# Fitting a minibinder to a winged helix-turn-helix regulator

The surface this binder covers runs from a pair of helices to a protruding, proline-rich loop. It belongs to a winged helix-turn-helix transcriptional regulator from Corynebacterium. Every structure and binding outcome here is computed, not measured, and may be mistaken.

Target sequence: MKAFVDPDLSGGIITPSALTQGQLNSGSATRSFTAQNLLKEIADRWVVLILMSVADGGKRYGEIQAMVEGISQKVLSQRLATLTRLGMLTRTSHPETPPRVVYALTEMGESAVPSARALMNWVEEQAAQ

Starting minibinder, 63 residues: MSREEILKSVYESMKEKIEEQKKENGGIIPEEDIYKLMAQYALQEYGLPEIFTEEEIVKEFAQ

Structure prediction before any mutation:
């Protein structure tokens, strides 16, 4: 297994096996993943926009679609499923008539919001120049 | 709650949106395709794919 150096870690070396073991089981909801696999799953603009849409509270599918302009039903469904599988969202079905389904941030998802917001702020600053 | 009661409640919740789409897209998209789009939306909005097929919902939306 190859070791690699993360340039954002002063003096540290991160190996893939260290990222895989242990930390993902300490209260995480569902799945183990490596940093590269997590990045691959969440590194697109739709994930960033979806996380921001639910940052102030859980939302229904149609509310998220309205907040994330231009997203198709297919893409939204796929990204919500991915974020739920990764443990970044909960999907709760309330047994009303008709059922009410709400997507909300988990603790893990909450922890990503400041980073998503910082990226969007930087993007907006560049576009305003 | 029976399947029929759920399906009727889905229609009642969706009927304003269906009518808006028919007004905005009538003459652009066949009416049957509007019902298909709204059925697909309802499957996701109400978490229904394990309960209903798209065709069942389309039939309910079209009467």
């Amino acid at each position: 297994m190859k070791a690699f150096v993360d340039p954002d870690l002063s003096g540290g070396i991160i190996t893939p096996s260290a990222l895989t073991q242990g930390q993902l089981n300490s209260g995480s909801a569902t799945r183990s993943f490596t940093a590269q696999n997590l990045l691959k799953e969440i590194a697109d603009r739709w994930v960033v926009l979806i996380l921001m849409s639910v940052a102030d509270g859980g939302k229904r599918y149609g509310e998220i679609q309205a907040m994330v302009e231009g997203i198709s039903q297919k893409v939204l469904s796929q990204r919500l499923a991915t974020l739920t599988r990764l443990g970044m969202l909960t999907r709760t079905s309330h047994p009303e008539t008709p059922p009410r389904v709400v997507y909300a941030l988990t603790e893990m998802g909450e922890s990503a919001v400041p980073s998503a917001r910082a990226l969007m702020n930087w993007v907006e600053e560049q576009a305003a120049q | 709650m029976s399947r029929e009661e759920i399906l009727k409640s889905v229609y009642e919740s969706m009927k304003e949106k269906i009518e808006e789409q028919k007004k905005e897209n009538g003459g652009i998209i066949p009416e049957e395709d509007i019902y298909k789009l709204m059925a697909q939306y309802a499957l996701q909005e109400y978490g229904l794919p394990e309960i209903f097929t798209e065709e069942e919902i389309v039939k309910e939306f079209a009467q």

The binder's second helix lays Y41, Q44 and E45 across a patch formed by the target's R60, Y61, G62 and S77. The binder's M1, S9, V10, S13, Y46 and L48 gather around the target's loop residues T97, P98 and P99. Each mutant is made from, and compared with, the current lead, meaning the best design so far.

## The proline-rich loop

Binder Y46, in the second helix, rests against the target's P98 and P99. Would the Y46W mutant be preferred over the starting design for engaging the target? No, the starting design is predicted to bind better. The mutant has no reliable modelled placement, so its contacts are unknown. Aromatic rings often stack well on proline, but tryptophan's double ring may be too bulky here.

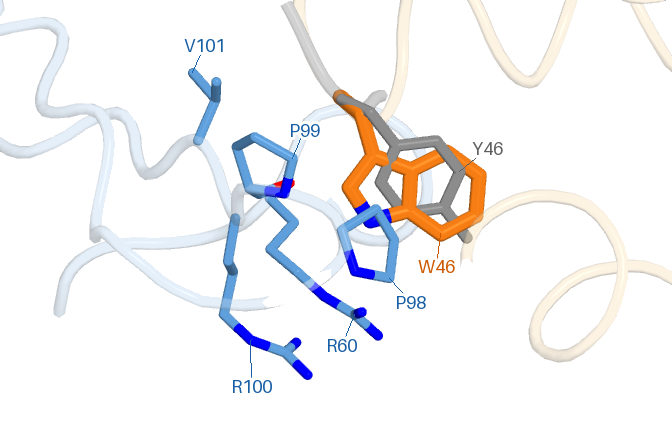
Y46W near target R60, P98, P99, R100 and V101, with the old side chain gray, the new one orange and target residues blue. Only one of the repeated predictions is pictured each time, with dashes for its possible hydrogen bonds; the description keeps to bonds found in a majority of the models.

What should we expect from Y46G, which removes the side chain lying on those two prolines? Binding is likely to be severely impaired. Again, no trustworthy pose emerges. Glycine offers nothing to cover the prolines, and its flexibility may also loosen the helix.

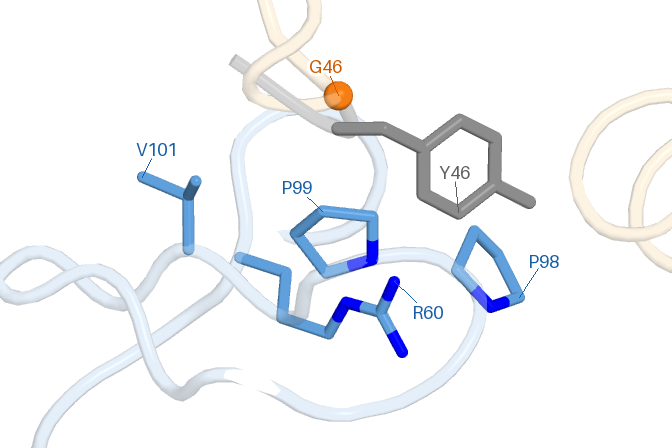
Y46G laid onto the earlier design's pose, with target R60, P98, P99 and V101.

## The target's helices and the adjoining arginine

Binder E45 lies against target R60, forms a salt bridge with it, and hydrogen-bonds to the backbone of target G62. Does E45K make this a better binder? No, a far worse one by prediction, with no dependable fit to the target. The likely trouble is that lysine puts a positive charge beside arginine and cannot accept a hydrogen bond as glutamate does.

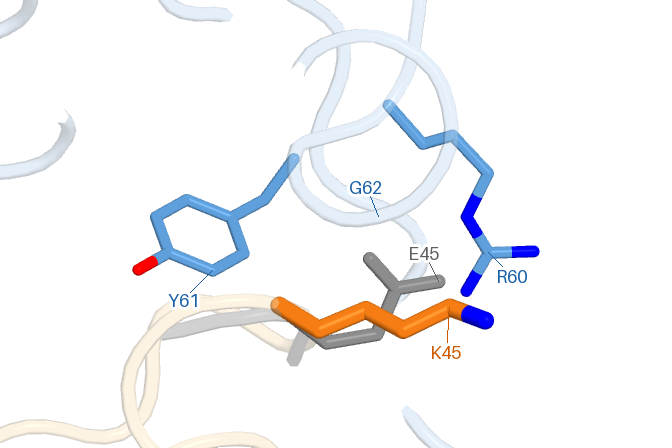
E45K laid onto the earlier design's pose, with target R60, Y61 and G62.

Earlier in the same helix, binder L37 only grazes target Q73. Does L37M enhance binding? Yes, it is predicted to, and this mutant becomes the current lead. M37 makes a backbone hydrogen bond to Q73. Since that bond does not use its side chain, the flexible methionine may help indirectly, by letting the helix settle against the target.

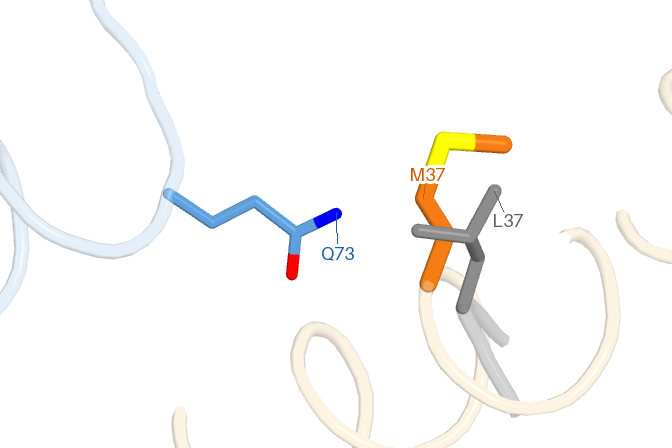
L37M beside target Q73.

## Around the loop, from prolines to threonine

Y46H puts a smaller, more polar ring where the binder's tyrosine meets target P98 and P99. Is binding better afterward, or not? It is not; the prediction is worse. H46 still touches P98 and hydrogen-bonds to the backbone of P99. Elsewhere, binder I6 reaches P99, binder S9 reaches P98, and binder E45 bonds to the backbone of target Y61. These gains apparently cannot replace tyrosine's broader face.

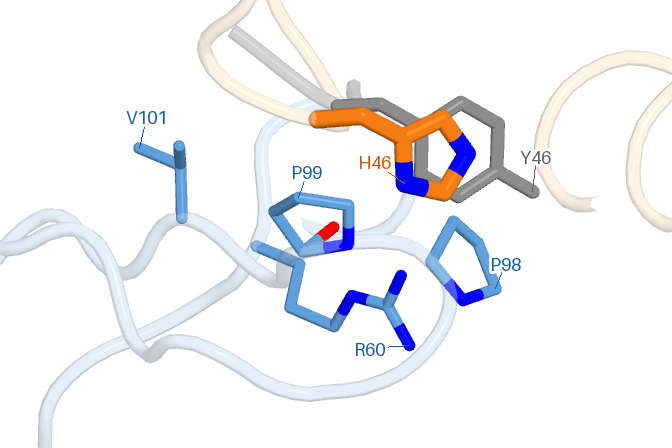
Y46H with target R60, P98, P99 and V101.

At the binder's N-terminus, M1 leans on target T97. Is M1P affinity-enhancing, affinity-reducing or neutral? It is computed to be affinity-enhancing, and joins L37M in the current lead. P1 hardly reaches T97, so the contacts do not explain the gain. Proline's constrained backbone might steady the start of the chain.

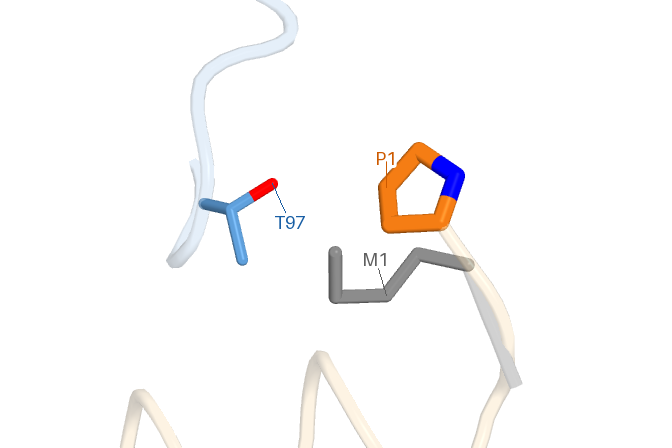
M1P beside target T97.

In this lead, binder Y46 sits on target P98. Would Y46L be preferred for engaging the target? No, the current lead is expected to bind far better. The mutant cannot be placed with confidence. Leucine is hydrophobic but branched, which suggests that this site needs a flat ring of suitable size as well as an oily surface.

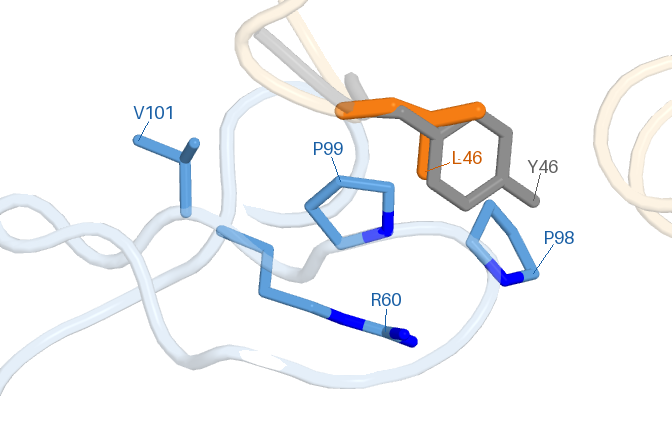
Y46L with target R60, P98, P99 and V101.

## The patch around target Y61

Binder Q44 nestles against the target's Y61 and S77. What is the expected outcome of Q44S? Binding is likely comparable, so the lead keeps glutamine. S44 still contacts Y61 and now hydrogen-bonds to S77. The new bond may simply offset the packing lost with a shorter side chain.

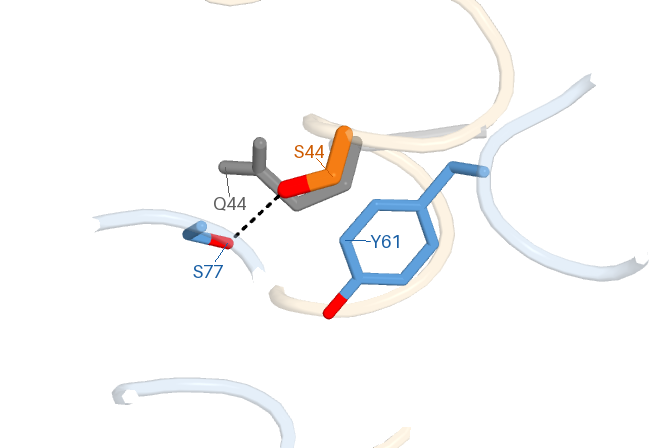
Q44S with target Y61 and S77.

One helical turn away, binder Y41 covers target Y61 and G62. Does Y41W make a better binder? No, it is predicted to be about the same, and is not kept. W41 retains both contacts, touches target Q73, makes a backbone hydrogen bond to it, and hydrogen-bonds to target Q65. Accommodating the larger ring and drawing polar groups out of water may cost as much as these additions earn.

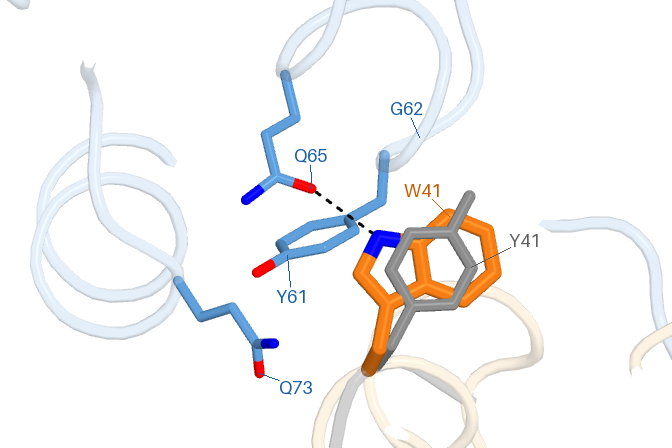
Y41W with target Y61, G62, Q65 and Q73.

## The edge at target T97

In the binder's first helix, little S9 fits against target T97. Does S9W enhance binding? No, it sharply reduces predicted binding, and the mutant's position on the target becomes uncertain. A space that suits serine probably cannot hold tryptophan without pushing the loop away.

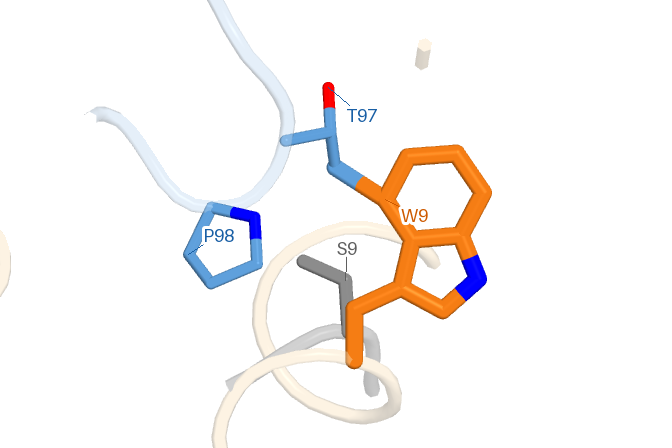
S9W with target T97 and P98.

Binder P1 makes only glancing contact with the same threonine. Is binding better after P1T, or not? It is computed to be much worse, with no convincing bound arrangement. So faint a contact hardly accounts for the drop, which again points tentatively to proline's effect on the backbone.

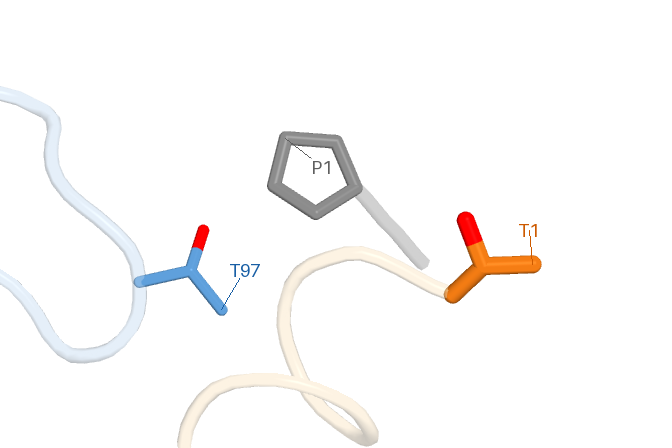
P1T laid onto the earlier design's pose, beside target T97.

## Between target Y61 and Q73

Y41F removes the hydroxyl from the binder ring that covers target Y61 and G62. Should it be classed as affinity-enhancing, affinity-reducing or neutral? The prediction is affinity-enhancing, and the lead now carries M1P+L37M+Y41F. F41 keeps both contacts and adds a backbone hydrogen bond to target Q73. Tryptophan makes that bond too without benefit, so the advantage may lie in a compact ring with no polar group to bury.

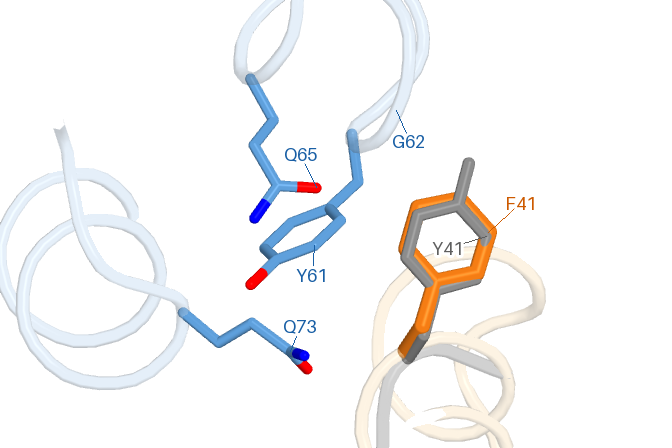
Y41F with target Y61, G62, Q65 and Q73.

Next door, binder Q40 just brushes target Q73. Would Q40R be preferred over the current lead? No, neither is predicted to bind better, and glutamine stays. R40 is equally peripheral, and binder F41 loses its backbone bond to Q73. That bond therefore seems dispensable, and the added charge finds no evident partner.

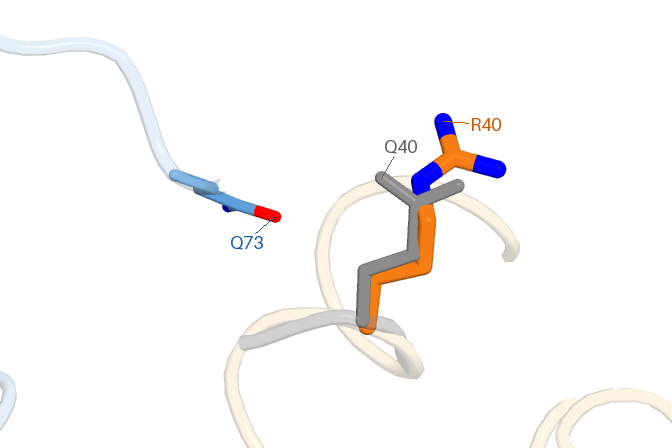
Q40R beside target Q73.

## The loop and its flanking strands

What is expected from P1Y, which puts a large aromatic residue where the binder's proline skims target T97? Binding is likely impaired relative to the current lead. Y1 makes fuller contact with T97, as the original methionine does, yet both trail proline. Backbone shape plausibly matters more here than contact.

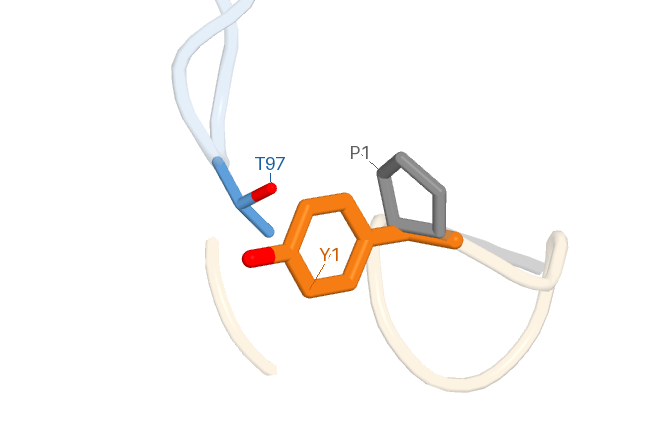
P1Y beside target T97.

Binder P49, in the loop after the second helix, has no lasting contact with the target. Does P49E make a better binder? Yes, by prediction it does, and the mutation is carried forward. E49 forms a salt bridge with R91, on a strand of the target. The gain probably comes from this new charge pair, though removing proline may also help the binder's loop adjust.

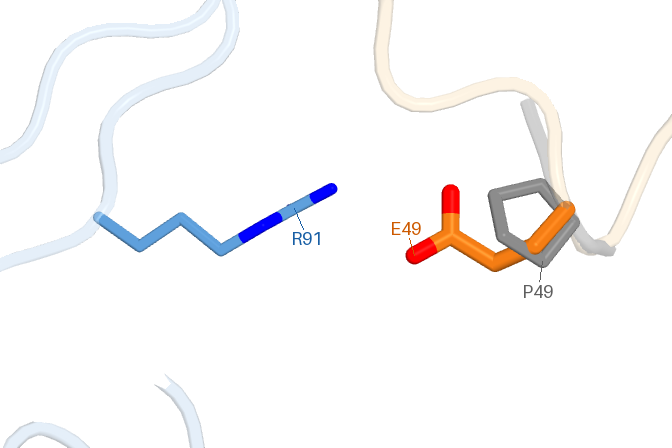
P49E beside target R91.

Binder V10, in the first helix, presses on target P98. Does V10A enhance binding? No, modelled binding is essentially unaltered, and valine is retained. A10 scarcely meets P98, while binder Q40 gains a hydrogen bond to target Q73 and binder F41 loses its own. Valine's contact may be minor, or these shifts may compensate for it.

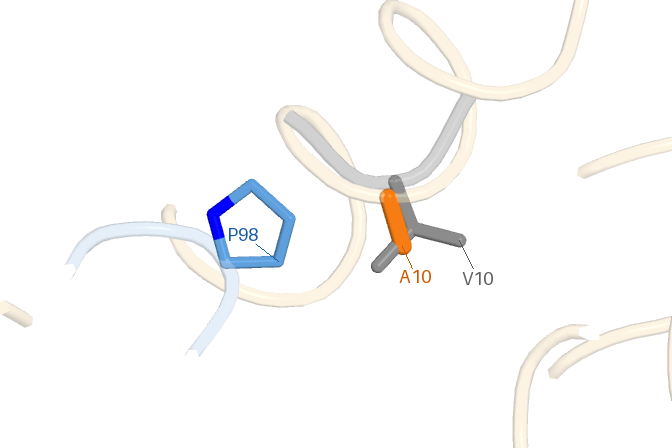
V10A beside target P98.

Binder S13 has only a light touch on target P98 in the current lead. Is binding better after S13A, or not? Not better; it is predicted to be about unchanged, so serine remains. A13 touches P98 just as lightly, suggesting that the hydroxyl contributes little.

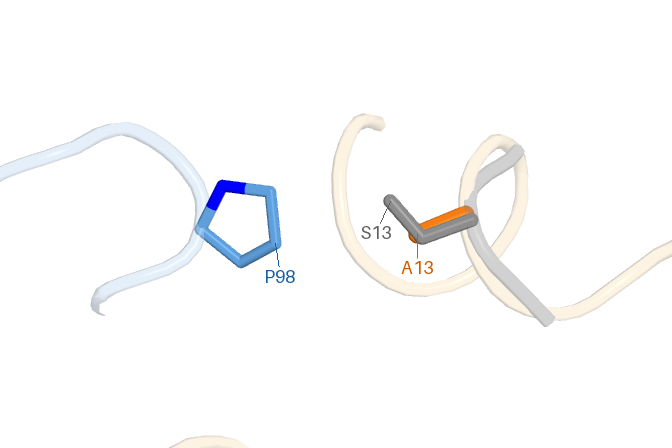
S13A beside target P98.

## The whole interface

The best design overall is M1P+L37M+Y41F+P49E. It is predicted to bind far better than the starting design, and its interface is modelled with confidence.

Final sequence: PSREEILKSVYESMKEKIEEQKKENGGIIPEEDIYKMMAQFALQEYGLEEIFTEEEIVKEFAQ

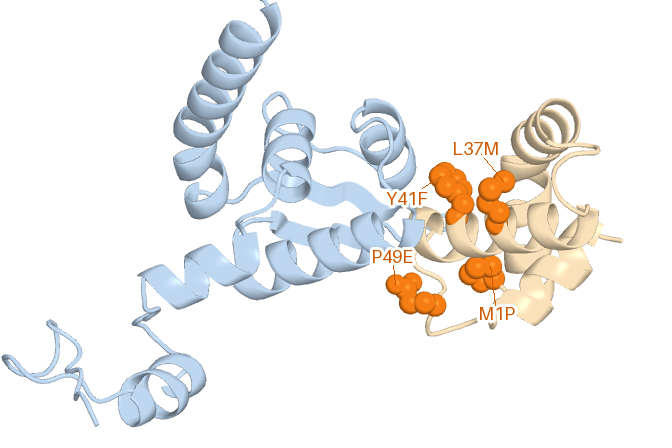
The final complex, with the target pale blue, the binder pale orange and side chains that differ from the start as orange spheres.

The predictions favor a binder whose second helix carries the interface. They call for tyrosine at 46 against target P98 and P99, glutamate at 45 beside target R60 and G62, and phenylalanine at 41 over target Y61 and G62. Around this core, they prefer methionine at 37 near target Q73, glutamate at 49 to pair with target R91, and proline at the N-terminus. Binder positions 10, 13, 40 and 44 each tolerate the one substitution tried, while L48 lies on target P99 but is untested.

The predictions argue against a positive charge at binder position 45, a bulky residue at 9, threonine or tyrosine in place of P1, and tryptophan, histidine, leucine or glycine in place of Y46. Extra contacts alone do not reliably improve predicted binding. This target appears to want acidic side chains facing R60 and R91, a small one at position 9 beside its loop, and aromatic rings sized to the surfaces they cover.